Editing a minibinder against an Acuticoccus ferredoxin subunit

The surface that the binder covered combined acidic side chains, a strand tyrosine with a glycine beside it, and a loop of proline, leucine and histidine. It belonged to the non-heme iron oxygenase ferredoxin subunit from Acuticoccus, and the 67-residue minibinder met it mainly through its second helix.

Target sequence: MSGTEETTNWVVAASISDIDALEEGMALSVELGGTAIALCPFEGEVYAINDVCSHGAALLSEGYLDGCFIECPLHQGLFDVRDGSPQSAPVTAPVASYRVKVEDGKVLVALPS

Starting binder sequence: SMDFARMSREEQERAIEELERLAREAGSKEGLRAAARARAYVKNPDIPDREEVYRRFEEVFERLAAQ

Folding the sequences together gives this model.
């Protein structure tokens, strides 16, 4: 408490019940401080990536999530939701990824401060 | 057969929702992917080269609806 602040800015993004309500292949779109973020469930964890595909105009949360890979619905590029890395041509640039934790039924995302 | 491109925006949205329903009932990842792509192109009218996306939507829709 005595002024030892973490550099991490944890923000509540959703409830875990919002995640549990997602149907197969879906991610959850949220906006945190002006940043569009896709929350992607995989194997009991929740991952967070920037929702804007590298080409713009498309939201990754509107694409199909197959396991840990989300497909941009416009150019079909795949991103690994665990770290935002591109998985297939033509995509060569990652999207930002964010740390996530679940506390008291809330999904928290670490945003840059 | 279906002519998705000539449907109204409202008709397109209903067709997309119906494909999603059919795909979930059948366990069809192909159907869910086709619906997501069609929705993205409907929402973004300035993006060109939509003919293959709409043709694929129609093909998958007809296949799943016949089951």
């Amino acid at each position: 408490m005595s002024g030892t602040e973490e550099t991490t800015n944890w923000v509540v993004a959703a409830s875990i019940s919002d995640i549990d309500a997602l149907e197969e292949g879906m991610a959850l779109s949220v906006e945190l401080g002006g940043t569009a973020i896709a929350l992607c469930p995989f194997e009991g964890e929740v991952y967070a990536i920037n929702d804007v595909c590298s080409h713009g105009a498309a939201l990754l949360s509107e694409g199909y999530l197959d396991g840990c890979f989300i497909e941009c619905p416009l150019h079909q590029g795949l991103f690994d939701v665990r770290d935002g890395s591109p998985q297939s041509a033509p995509v060569t640039a990652p999207v930002a990824s964010y740390r996530v934790k679940v506390e008291d039924g809330k999904v928290l995302v670490a945003l840059p401060s | 057969s279906m002519d998705f491109a000539r449907m109204s925006r409202e008709e397109q949205e209903r067709a997309i929702e119906e494909l999603e329903r059919l795909a979930r009932e059948a366990g069809s990842k192909e159907g869910l992917r086709a619906a997501a792509r069609a929705r993205a192109y409907v929402k973004n009218p300035d993006i060109p080269d939509r003919e293959e996306v709409y043709r694929r939507f129609e093909e998958v829709f007809e296949r799943l609806a016949a089951q």

All structures were predicted, and every statement about binding was inferred from them rather than measured. Each design was made from the current lead, initially the starting binder, and edits were carried forward only where stated.

The first design carried A36N, at a helix 2 alanine that rested against target G63. The predicted effect was a looser hold on the target. The asparagine still touched G63, and binder R33 gained a salt bridge to target D66, so the contacts did not explain the decline.

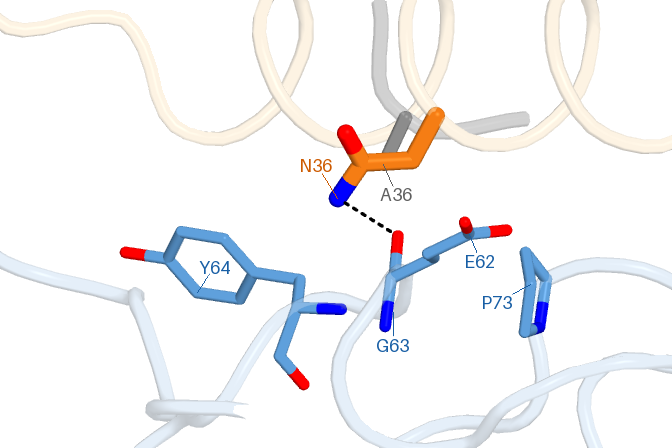
A36N near target G63 and Y64, with the old side chain gray, the new one orange and target residues blue. The close-ups each come from a single predicted structure, whose polar contacts are dashed; the text goes by what most predictions agree on, which may be fewer bonds.

K29H/A40K changed a lysine that touched target Y64 and paired with D66, and an alanine that lay against target P73 and L74. The pair pushed predicted binding sharply downward. No reliable binding position emerged. A lost charge pair or crowding at the loop could have been responsible.

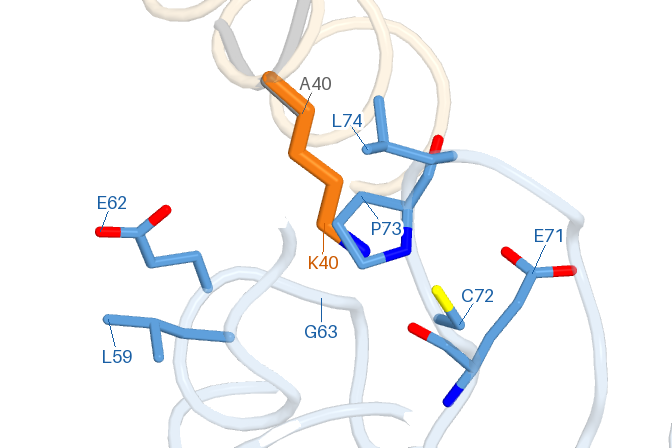
A40K laid onto the earlier pose, near target P73 and L74.

In R37Y/I47T, the original arginine contacted and hydrogen-bonded to target Q76 and the P73 backbone, while the isoleucine, in a binder loop, grazed target L74. Modelled engagement waned greatly, and the binder's placement became uncertain. Tyrosine may have failed to replace the arginine's interactions, although the two edits were not separated.

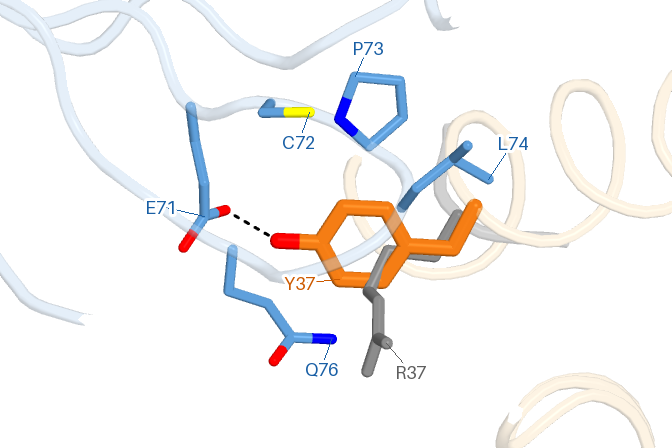
R37Y near target E71, P73 and Q76.

R33K/A40T altered a helix 2 arginine that lay against target Y64 and paired with E71, along with the alanine facing target P73 and L74. In the prediction, these edits seemed to hurt binding. Lysine kept both partners, while threonine touched P73 but not L74. Either substitution might have impaired the fit.

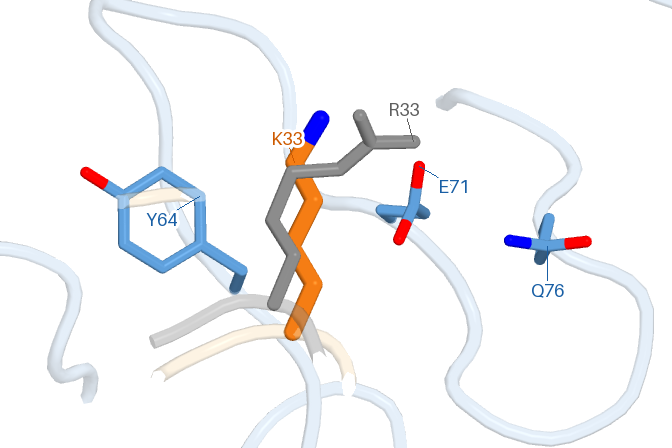
R33K near target Y64, E71 and Q76.

R33E/A40S replaced the same residues, again facing target Y64 and E71 and the P73 loop. The computed hold was far looser, with no dependable arrangement of the complex. Repulsion between the new glutamate and target E71 was a likely cause, though serine could have contributed.

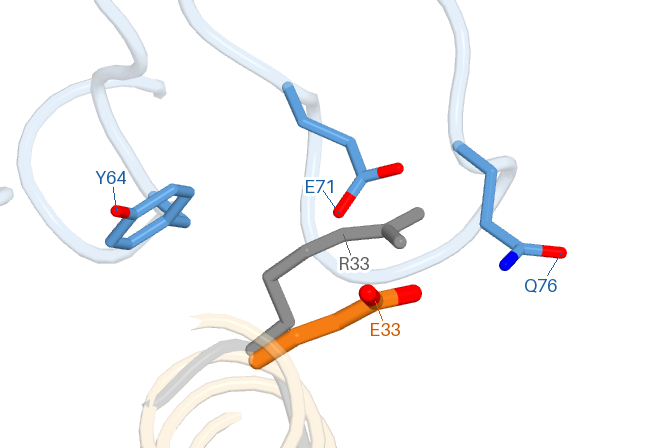
R33E laid onto the earlier pose, near target Y64 and E71.

L32H exchanged a helix 2 leucine that leaned on target Y64. This moved expected binding downward. Histidine still reached the tyrosine, suggesting that a polar ring made a poorer packing partner there than a hydrophobic side chain.

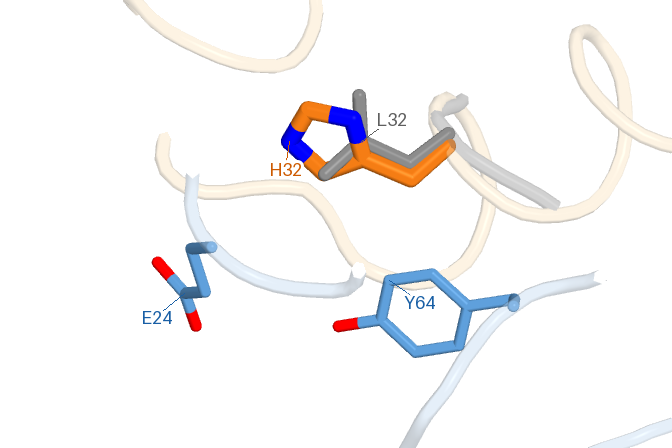
L32H near target E24 and Y64.

D49E lengthened an acidic side chain in helix 3 that had no consistent target contact. Predicted engagement persisted about unchanged. Glutamate brushed target H75, while binder R24 lost its salt bridge to target E23 and binder K29 its packing against target D66. These shifts apparently had little net effect.

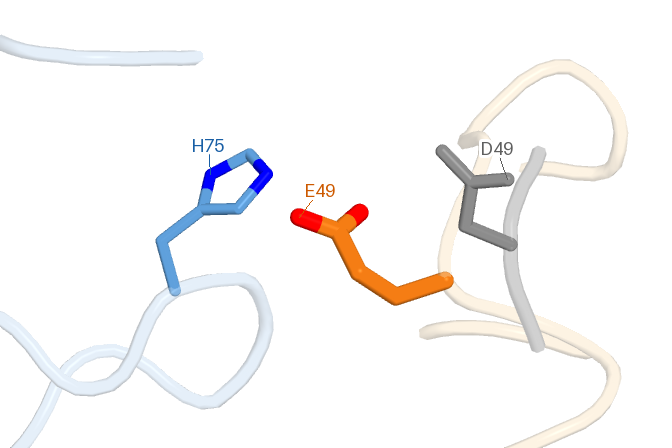
D49E near target H75.

R37W replaced the helix 2 arginine that hydrogen-bonded to target Q76 and the P73 backbone. The edit appeared to help predicted binding greatly, and this design became the current lead. Tryptophan gave up those bonds but lay against target E71, P73 and Q76 and hydrogen-bonded to E71. Binder K29 stopped packing against target D66 while keeping the salt bridge. The broad indole ring probably suited the proline surface while presenting its NH to the glutamate, a geometry that tyrosine would not reproduce.

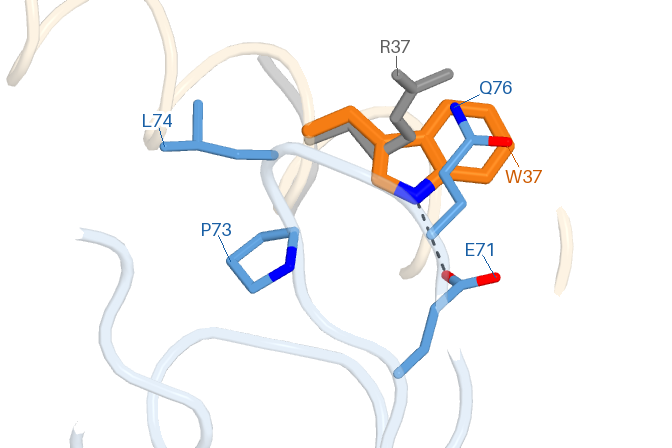
R37W near target E71, P73 and Q76.

R24Y/Y41E involved two parts of the interface. R24, in helix 1, formed a salt bridge with target E23 and a hydrogen bond to the E24 backbone, while Y41, in helix 2, touched target L74 and bonded to its backbone. The modelled hold became much looser, and the variant could not be placed with confidence. Losing either set of interactions, or adding negative charge near an acidic surface, could have accounted for this.

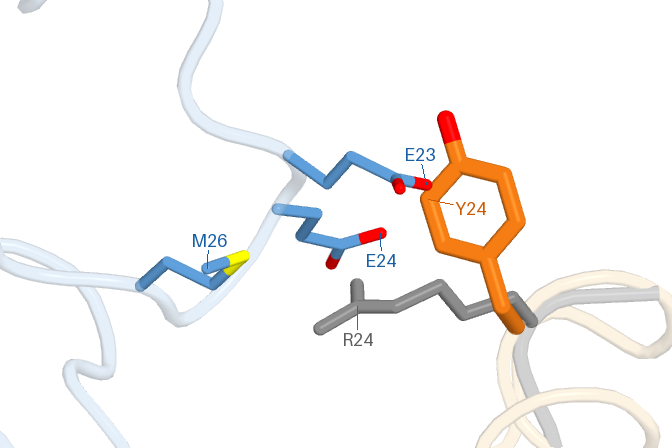
R24Y laid onto the earlier pose, near target E23, E24 and M26.

D49E was then made with W37 present, the aspartate again lacking a regular target partner. It moved predicted binding essentially nowhere. Glutamate found no lasting contact either, consistent with a position outside the main interface.

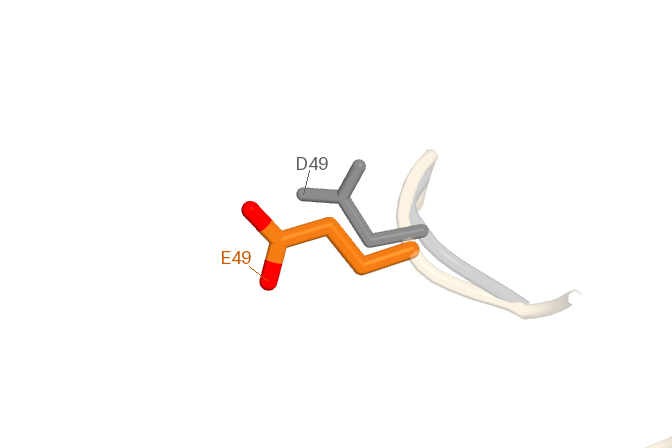
D49E, with no target residue close enough to be drawn.

R24K/A36I changed the arginine that reached target E23 and E24 and the alanine over target G63. Computed engagement fell steeply, leaving no trustworthy bound structure. Lysine preserved the charge but perhaps not the hydrogen-bonding geometry, and branched isoleucine may have crowded the target backbone.

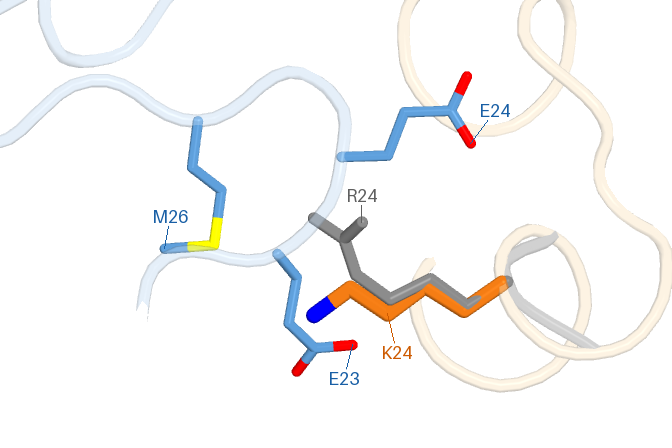
R24K laid onto the earlier pose, near target E23 and E24.

V53H replaced a helix 3 valine with no persistent contact across the interface. The edit was predicted to hurt binding. Histidine only skimmed target L74 and Q76, which did not explain the loss; it may have disturbed the binder's own packing.

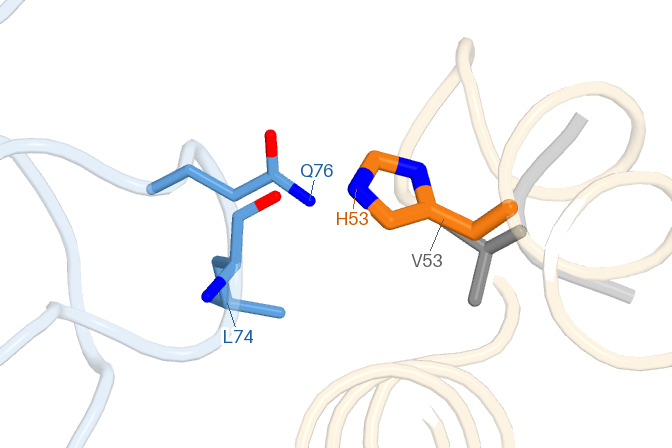
V53H near target L74 and Q76.

K29Y changed the helix 2 lysine that lay along target Y64 and paired with D66. The expected hold was far looser, and no convincing complex was obtained. As with the earlier histidine, replacing a flexible cation with a ring probably sacrificed the salt bridge.

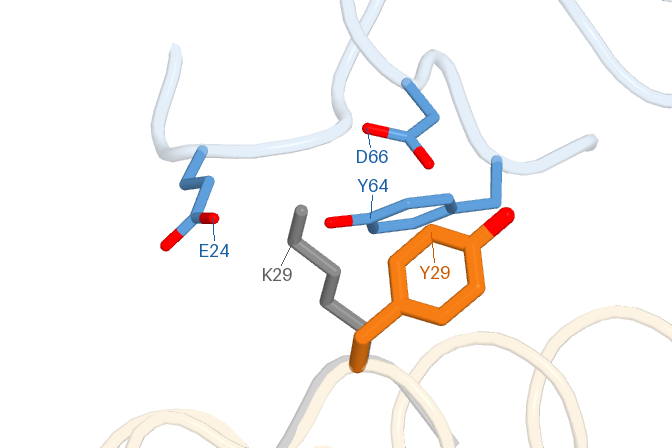
K29Y laid onto the earlier pose, near target Y64 and D66.

R24L put leucine in place of the arginine bonded to target E23 and E24. It drove modelled binding far downward, and the binder's position was unresolved. Leucine could supply neither a salt bridge nor a side-chain hydrogen bond, suggesting that these polar interactions mattered.

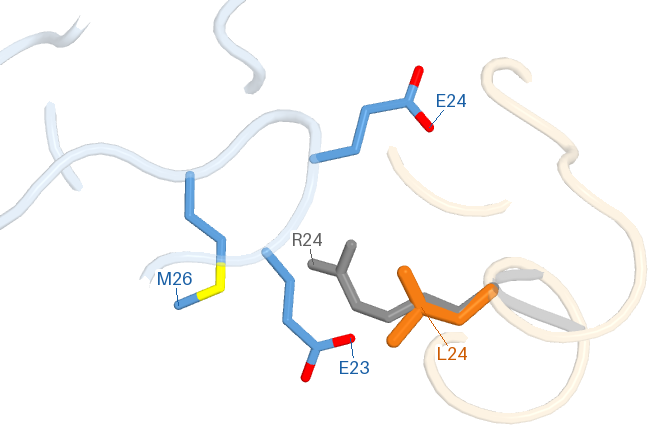
R24L laid onto the earlier pose, near target E23, E24 and M26.

R33K, this time alone, replaced the arginine spanning target Y64 and E71. Predicted engagement waned. Lysine retained the tyrosine contact but lost the salt bridge. Since the earlier lysine design had declined with that bridge intact, arginine's reach and flat guanidinium group may both have been useful.

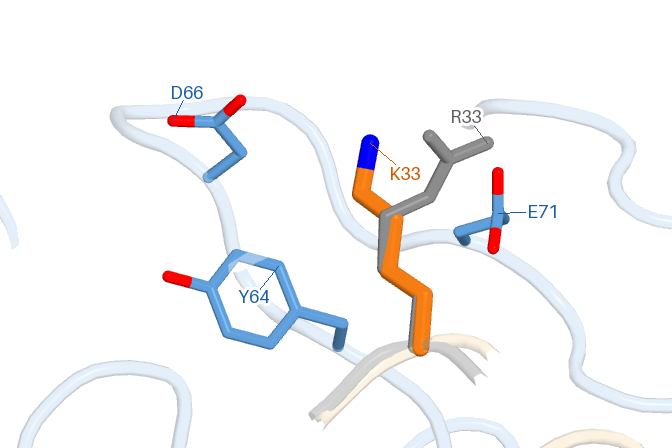
R33K near target Y64, D66 and E71.

A40V enlarged the helix 2 alanine next to target P73 and L74. This seemed to hurt computed binding severely, and no credible placement remained. The site probably had little spare room, although similarly sized threonine had been better tolerated in another background, so size was unlikely to be the whole explanation.

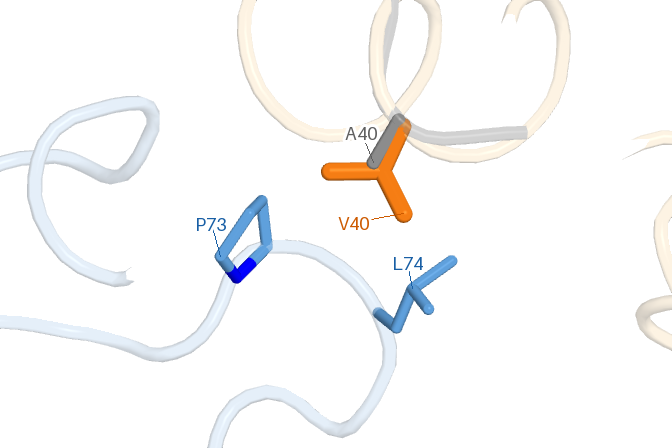
A40V laid onto the earlier pose, near target P73 and L74.

A36N/I47D changed the alanine on target G63 and the loop isoleucine, which in the current lead rested on target L74. The predicted hold was tighter, and both edits were kept. Asparagine stayed against G63, while aspartate contacted and hydrogen-bonded to target H75. Binder Y41 moved its hydrogen bond from the backbone of target L74 to that of H75, and binder A40 lost touch with L74. The new polar link to histidine offered a plausible reason, since A36N alone had been unfavorable. However, that test preceded R37W, and I47D was never tried alone, so the gain belonged to the pair.

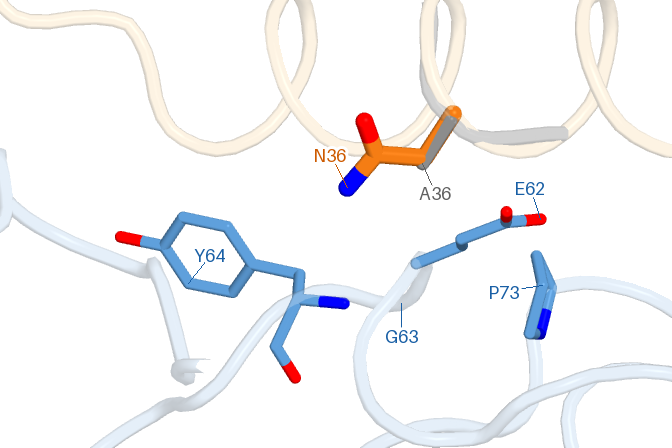
A36N near target E62, G63 and Y64.

The best design overall was therefore A36N/R37W/I47D, with a confidently modelled interface and far better predicted binding than the start.

Final binder sequence: SMDFARMSREEQERAIEELERLAREAGSKEGLRAANWARAYVKNPDDPDREEVYRRFEEVFERLAAQ

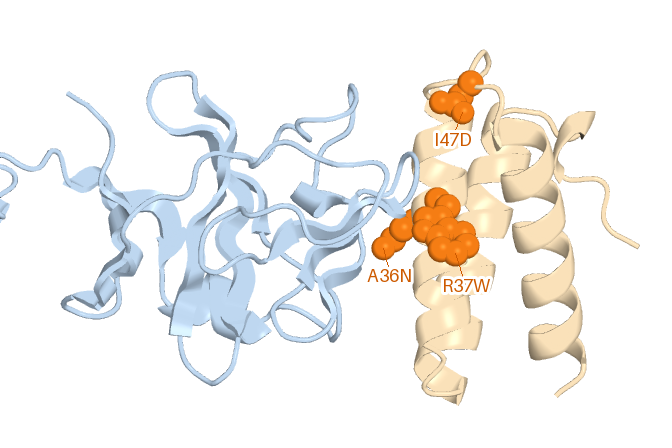
The whole final complex, with the target pale blue, the binder pale orange and side chains that differ from the start as orange spheres.

The predictions favored a binder that met the target's acidic residues with long, positive side chains: R24 at target E23, K29 at D66 and R33 at E71. Binder K43 also paired with target E62 and binder N44 touched target L74, but neither was varied. Hydrophobic L32 suited target Y64, and the clearest single gain came from W37, which combined broad packing over target P73 and Q76 with a hydrogen bond to E71. Along the target loop from P73 to H75, the preferred arrangement was a small A40, a Y41 able to pack and hydrogen-bond, and a polar D47, accompanied by N36 over target G63.

The predictions disfavored removing the positive charge at binder positions 24 and 29, exchanging R33 for lysine, enlarging A40, and placing histidine at 32 or 53. Designs with glutamate at 33 or 41, or isoleucine at 36, also fared poorly, though each carried a second edit. Lengthening the acid at 49 offered no predicted benefit.